# Mutating a minibinder against an F420-dependent oxidoreductase

The starting design is a 94-residue minibinder that rests its third and fourth helices against a TIGR03618 family F420-dependent PPOX class oxidoreductase from Actinomycetes. All structures and binding outcomes here are computed, and none has been measured.

Target sequence: MSVEFTAAVASILDAPEFATLATLQPDGQPQLSVVWLARDGDDLLMSTVKGRQKHRNLGRDPRATVLVYPKANPYSYVEVRGTVTMTEEGGRELIDRLNLQYTGGDRYTMDDGSDNVRVVIRLTPSKVIAL

Starting binder: MSIEDAVLYVARSENSEELLEALIKDLGQELPDMGDAEFYVFQKLAREYASKEEVEEVEEMIRKVNRTKDPEEKFEAFRKLVRRVIELLKKHIQ

This is the structural model for those sequences.
Amino acid sequence: MSVEFTAAVASILDAPEFATLATLQPDGQPQLSVVWLARDGDDLLMSTVKGRQKHRNLGRDPRATVLVYPKANPYSYVEVRGTVTMTEEGGRELIDRLNLQYTGGDRYTMDDGSDNVRVVIRLTPSKVIAL
Amino acid sequence: MSIEDAVLYVARSENSEELLEALIKDLGQELPDMGDAEFYVFQKLAREYASKEEVEEVEEMIRKVNRTKDPEEKFEAFRKLVRRVIELLKKHIQ
């Protein structure tokens, strides 16, 4: 199902609110994590590191759900369900973009000295639920 | 309770050493799966309350946790990070 975000939904998705990402464990149990979120048109972008649980989960089963809401008004929530593709290409650019959006810093330095490989998670929505 | 709320609760508490060690133990069990947003909480709290130099110190401690591969060394780096953030919060809030 092709999905477009309304202006109201886009406004929430574009704010620097913390999002919850749900992925599926091998046994089907949802695994939840807090992520930074950016929008690319009708897609959602999130950053992970190669080998983290959410990366492994999405590599096996690309179904994902994102929940985000303003901290000040959690009843104005948005739930986005969809499927994920992942790539290392653009991983550095994305984490820098997210860092600017969420912290105001222009370069994400928390990986410095590590062997972390940044991965772009691209979620293509199939359903959007907003209250 | 969020990580942020738990950290602030400990920083504001009179008998904070016992609460601090409990917090470190609890969070340390999740350290292998701890992601960017969780570490951001420590960075955010430092930025909100501490001096620029103290923030740079906290950020370097986060980088050390992330680059440390040995699990026991990584946990000790994490313990130092949490303790230092709590110290800074106590200094500047109280």

On the binder's third helix, Asp36 pairs with target Arg52 and Arg118, while Tyr40 lies against target Phe18, Trp36 and Thr103. The fourth helix follows the target loop around Met110. Each variant mutates the baseline, meaning the best binder so far.

## Glycine 35 to proline

Binder Gly35 only grazes target Arg52, so what does proline do here? The variant ranks higher and becomes the baseline. Proline makes similarly faint contact, but binder Asp33 gains a salt bridge to target Arg56, and binder Gln43 and Lys69 settle against target Met110 and Asp115, respectively. The rigid ring may steady the start of the helix.

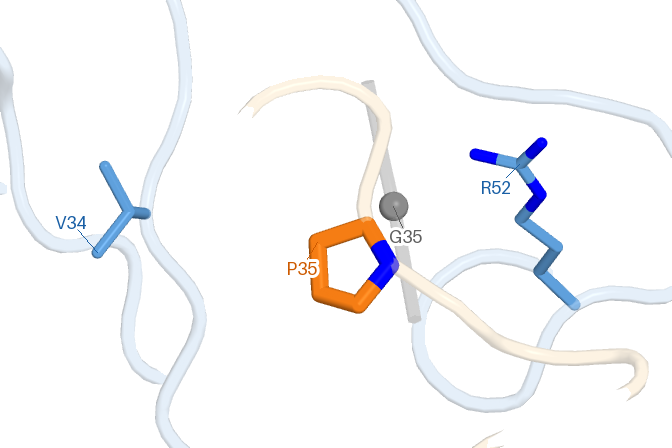
Glycine 35 to proline near target Val34 and Arg52, with the old side chain gray, the new one orange and target residues blue. Here and below, any dashes link polar atoms that lie close in one sampled model; some don't hold up in repeat predictions, and the text doesn't count them.

## Tyrosine 40 to phenylalanine

Does binder Tyr40, lying against target Phe18, Trp36 and Thr103, miss its hydroxyl when it becomes phenylalanine? The rank is about the same, and the baseline stays. Phenylalanine keeps those partners, suggesting that the ring does the packing.

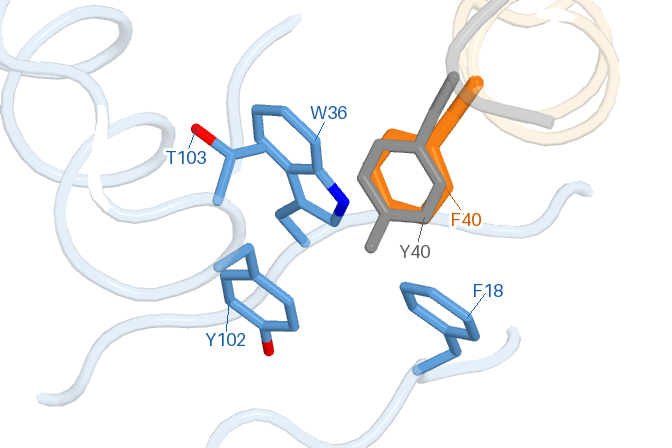
Tyrosine 40 to phenylalanine, with target Phe18, Trp36 and Thr103.

## Asparagine 66 to histidine

Binder Asn66 hydrogen-bonds to the backbone of target Met110. How does histidine compare? It ranks lower. The ring touches Met110 without that bond, a loss that probably outweighs a new contact between binder Pro35 and target Ser33.

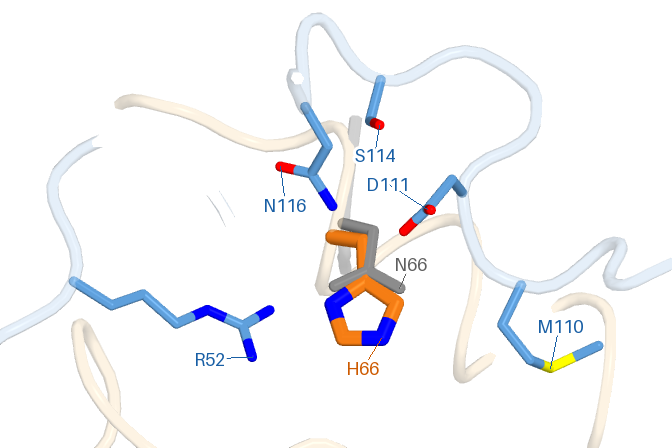
Asparagine 66 to histidine, with target Met110, Asp111 and Ser114.

## Aspartate 36 to proline and glutamate 59 to tyrosine

What if proline replaces binder Asp36, which pairs with target Arg52 and Arg118, and tyrosine replaces binder Glu59, which touches target Met110? Binding is far less likely, by the model, and no reliable pose emerges. Losing the salt bridges is a plausible cause, though the mutations are not separated.

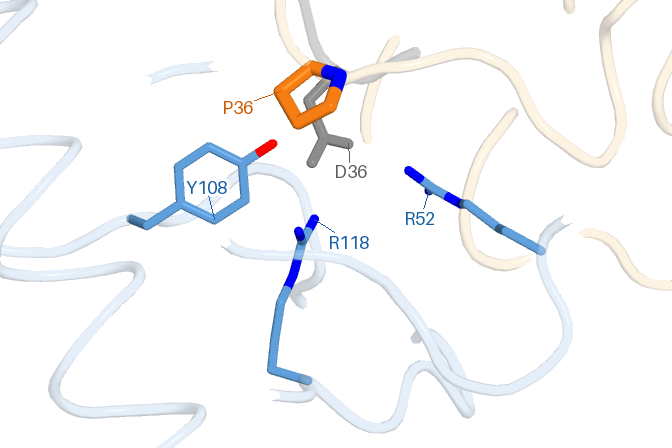
Aspartate 36 to proline, with target Arg52, Tyr108 and Arg118.

## Arginine 47 to lysine

Binder Arg47 just brushes target Thr103. Does lysine make a difference? The mutation is expected to enhance affinity and joins Pro35 in the baseline. Lysine has no lasting target contact. Binder Met34 and Pro35 now lean on target Ser33 and Arg52, while binder Ala37 and Lys69 lose their packing with target Val34 and Asp115. These shifts do not clearly explain the gain.

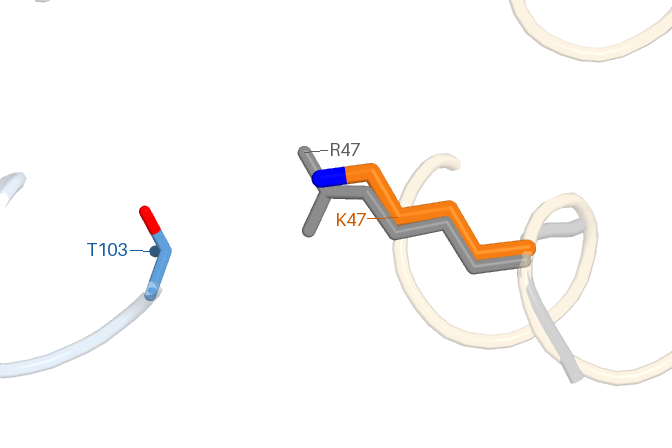
Arginine 47 to lysine, with target Thr103.

## Arginine 63 to lysine

Binder Arg63 lies across target Thr109 and Met110, hydrogen-bonding to the threonine's backbone and side chain. What happens with lysine? The variant ranks far lower. Charge and packing remain but the hydrogen bonds vanish, which suggests that arginine's branched head is what suits this loop.

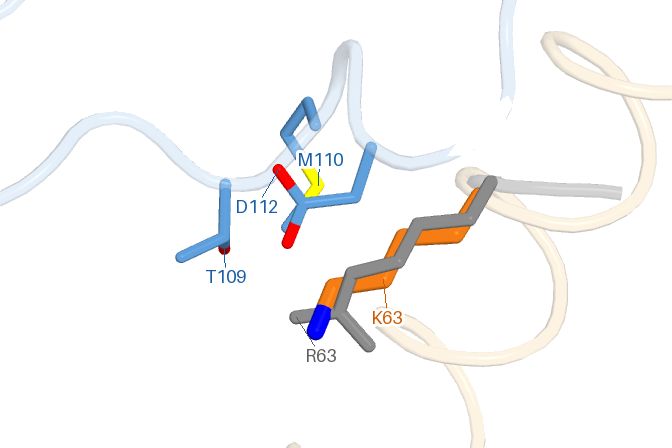
Arginine 63 to lysine, with target Thr109, Met110 and Asp112.

## Tyrosine 40 to phenylalanine, with Lys47 present

Binder Tyr40 now rests on target Phe18 and Trp36. How does phenylalanine fare in this baseline? Here it ranks lower. It keeps both partners and adds target Thr103, but binder Met34 and Pro35 lose their packing. The hydroxyl's value seems to depend on the surrounding design.

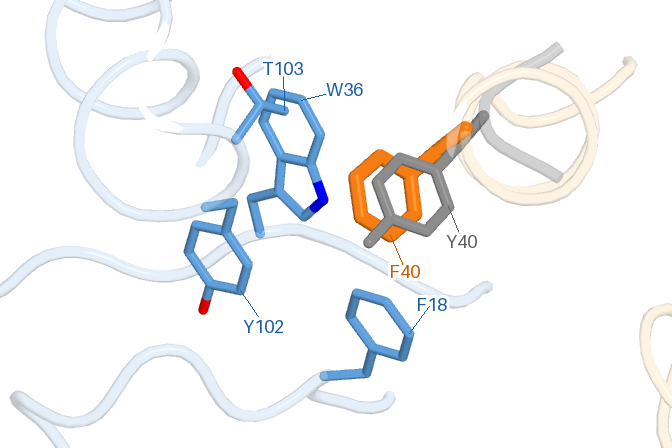
Tyrosine 40 to phenylalanine, with target Phe18, Trp36, Tyr102 and Thr103.

## Isoleucine 62 to leucine

Binder Ile62 sits against target Met110, so what follows from swapping in its isomer, leucine? The swap is expected to reduce affinity sharply, and the binder cannot be placed with confidence. Since size and hydrophobicity hardly change, side-chain shape probably matters.

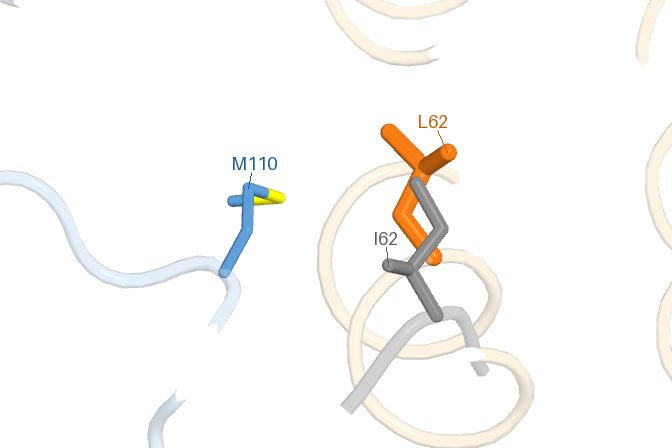
Isoleucine 62 to leucine, with target Met110.

## Proline 35 to serine and tyrosine 40 to glutamate

Binder Pro35 meets target Arg52, and binder Tyr40 meets target Phe18 and Trp36. How do serine and glutamate serve instead? They rank far lower, with no dependable pose. A charge likely suits the aromatic patch poorly, and serine may loosen the helix, but either could be responsible.

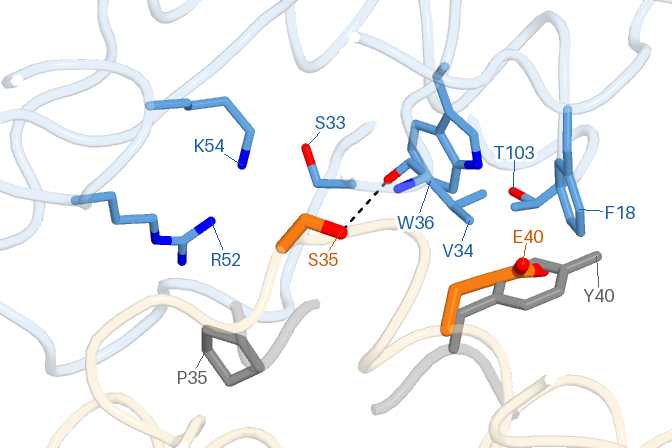
Proline 35 to serine and tyrosine 40 to glutamate, with target Phe18, Trp36 and Arg52.

## Asparagine 66 to aspartate and arginine 67 to leucine

Binder Asn66 bonds to the target backbone at Met110, and binder Arg67 covers target Gly113 and Ser114. What do aspartate and leucine bring? By the model, this variant is much less likely to bind, and its placement is uncertain. Together the mutations add net negative charge near target Asp111, Asp112 and Asp115, which may repel the binder.

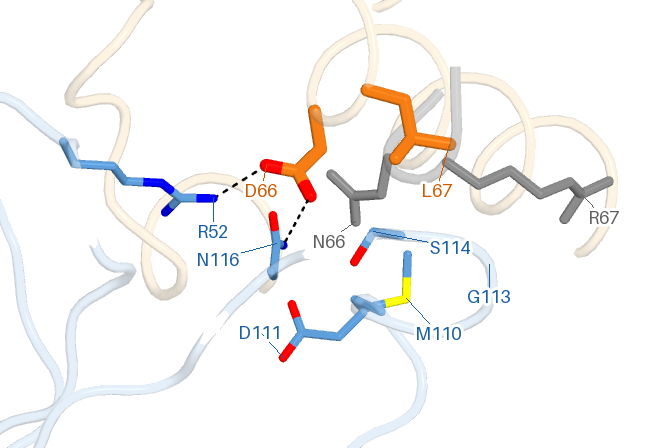
Asparagine 66 to aspartate and arginine 67 to leucine, with target Met110, Gly113 and Ser114.

## Aspartate 36 to histidine

What does histidine do in place of binder Asp36, the partner of target Arg52 and Arg118? It ranks far lower. Histidine only skims target Arg52 and Tyr108, and binder Asp33 and Met34 lose packing too. The arginines appear to need a negative partner.

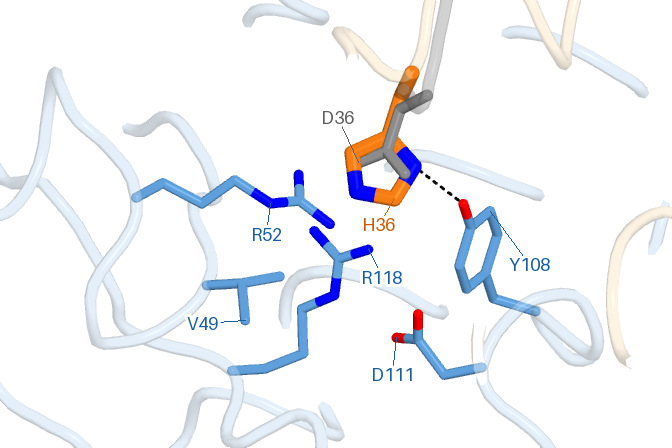
Aspartate 36 to histidine, with target Arg52, Tyr108 and Arg118.

## Isoleucine 62 to tyrosine and arginine 67 to glutamine

Binder Ile62 touches target Met110, and binder Arg67 touches target Gly113 and Ser114. How do tyrosine and glutamine compare? The pair is expected to reduce affinity. Those contacts persist, and glutamine adds a hydrogen bond to the target backbone at Asp112. On the binder, Ala37 and Phe39 gain packing while Met34, Pro35 and Gln43 lose it, so the pair may shift how the third helix sits.

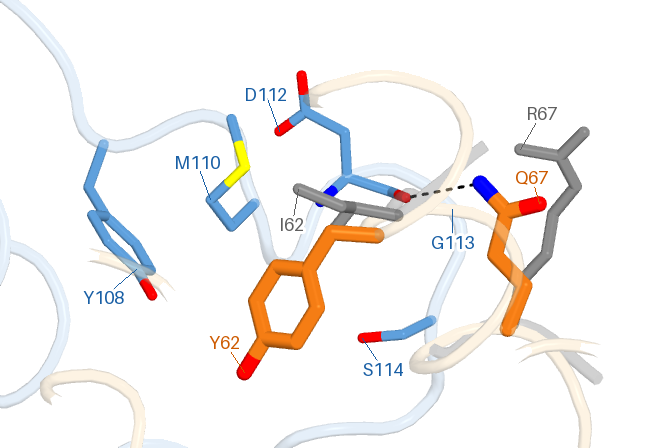
Isoleucine 62 to tyrosine and arginine 67 to glutamine, with target Met110, Asp112 and Gly113.

## Glutamine 43 to alanine

Binder Gln43 leans on target Met110. What comes of trimming it to alanine? The design ranks lower. Alanine seems too short to reach the target, and binder Met34 and Pro35 lose their packing, although binder Ala37 regains target Val34.

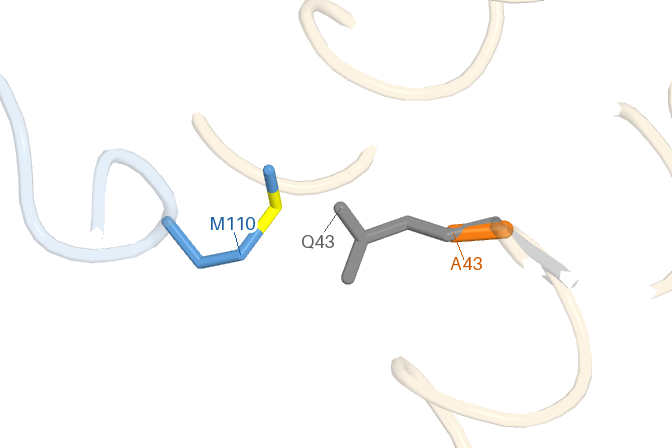
Glutamine 43 to alanine, with target Met110.

## Aspartate 33 to threonine

From a binder loop, Asp33 pairs with target Arg56 and lies against target Gln53, hydrogen-bonding to its backbone. What changes with threonine? Modelled binding becomes far less likely. Threonine holds none of these contacts, probably because they depend on the carboxylate.

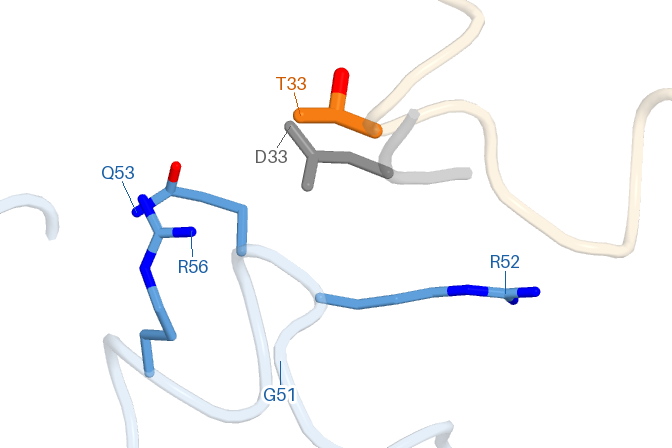
Aspartate 33 to threonine, with target Gln53 and Arg56.

## Glutamate 59 to asparagine

How does asparagine fare where binder Glu59 flanks target Met110? It ranks lower, although it still touches Met110. Binder Met34 and Pro35 lose packing and binder Lys69 gains some, leaving the cause unclear.

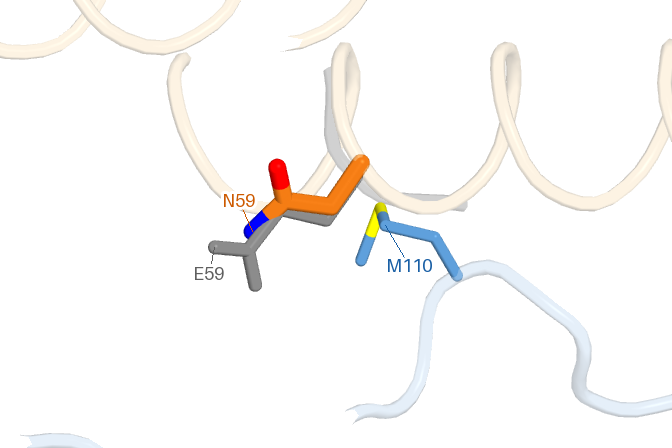
Glutamate 59 to asparagine, with target Met110.

## Glutamate 48 to lysine

Binder Glu48, on the third helix, has no stable target contact. Does reversing its charge with lysine matter? Predicted affinity is essentially unchanged, so the baseline stays. Lysine also finds no partner, which likely explains the indifference.

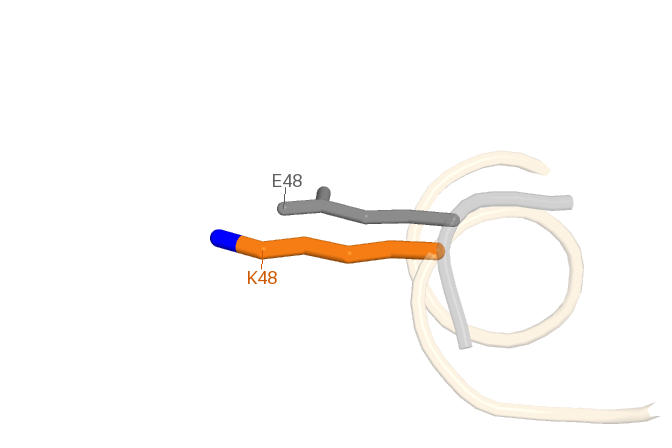
Glutamate 48 to lysine, with no target residue close enough to draw.

## Glutamine 43 to tyrosine and arginine 63 to leucine

Binder Gln43 and Arg63 both touch target Met110, and the arginine bonds to target Thr109. What if they become tyrosine and leucine? The variant ranks far lower and has no trustworthy pose. Leucine cannot supply arginine's hydrogen bonds, a likely cost, though tyrosine's bulk may contribute.

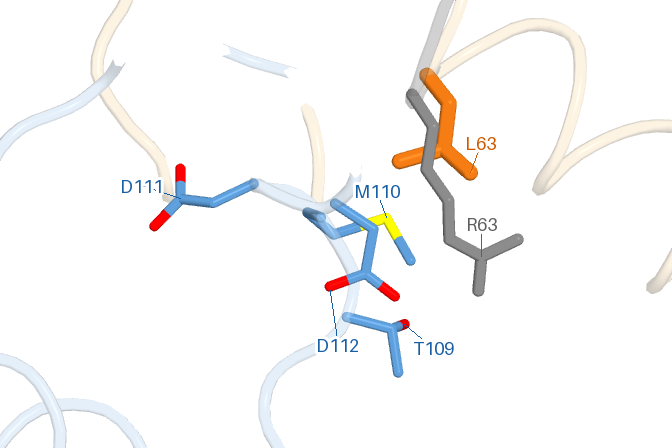
Arginine 63 to leucine, with target Thr109 and Met110.

## Glutamate 59 to lysine and arginine 63 to serine

Binder Glu59 borders target Met110, a helical turn from where binder Arg63 holds target Thr109. What do lysine and serine do there? They are expected to reduce affinity greatly, and the pose is unresolved. Losing arginine could again explain this, but the charge reversal's share is unknown.

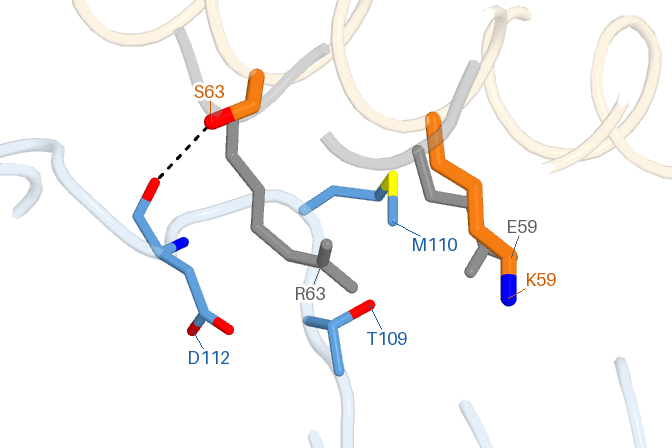
Glutamate 59 to lysine and arginine 63 to serine, with target Thr109, Met110 and Asp112.

## Methionine 34 to glutamate and glutamate 38 to leucine

Binder Met34, in the loop, rests on target Ser33, while binder Glu38, on the third helix, has no steady partner. How do glutamate and leucine fare, respectively? The variant ranks far higher and becomes the baseline. Glu34 hydrogen-bonds to target Gln31 and forms a salt bridge with target Lys54, while Leu38 makes no lasting contact. The new polar contacts plausibly explain the gain, but neither mutation is tested alone.

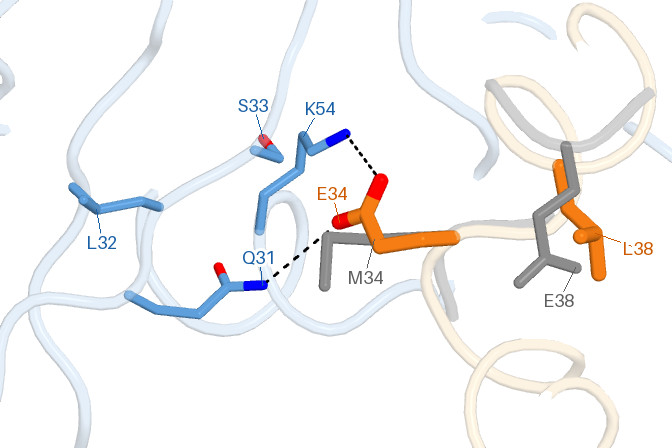
Methionine 34 to glutamate and glutamate 38 to leucine, with target Gln31, Ser33 and Lys54.

## The resulting design

The best design carries glycine 35 to proline, arginine 47 to lysine, methionine 34 to glutamate and glutamate 38 to leucine. It ranks far higher than the start, and its interface is predicted with confidence.

Final binder: MSIEDAVLYVARSENSEELLEALIKDLGQELPDEPDALFYVFQKLAKEYASKEEVEEVEEMIRKVNRTKDPEEKFEAFRKLVRRVIELLKKHIQ

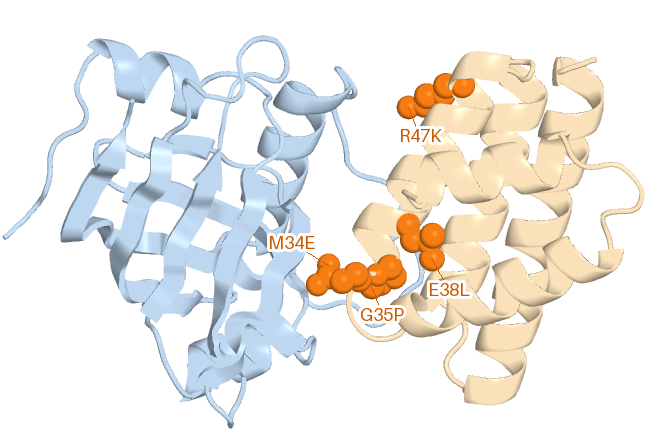
The whole final complex, with the target pale blue, the binder pale orange and side chains that differ from the start as orange spheres.

## What this target wants

The predictions favor acidic binder residues facing the target's basic patch: Asp33 for target Arg56, Asp36 for target Arg52 and Arg118, and probably Glu34 for target Lys54. They also favor the binder's Pro35 at the start of the helix, its Tyr40 against target Phe18 and Trp36 and, for unclear reasons, its Lys47.

Around target Met110, they favor packing from binder Gln43, Glu59 and the beta-branched Ile62, with hydrogen bonds from binder Arg63 and Asn66. Binder Arg67 and Lys69 line the rest of this acidic loop, though neither is tested alone.

The changes to avoid are those that remove the interface carboxylates, give up hydrogen bonds to the target loop or reshape the side chains around Met110. Even mild-looking swaps, such as lysine at binder position 63 or leucine at 62, carry a large predicted cost.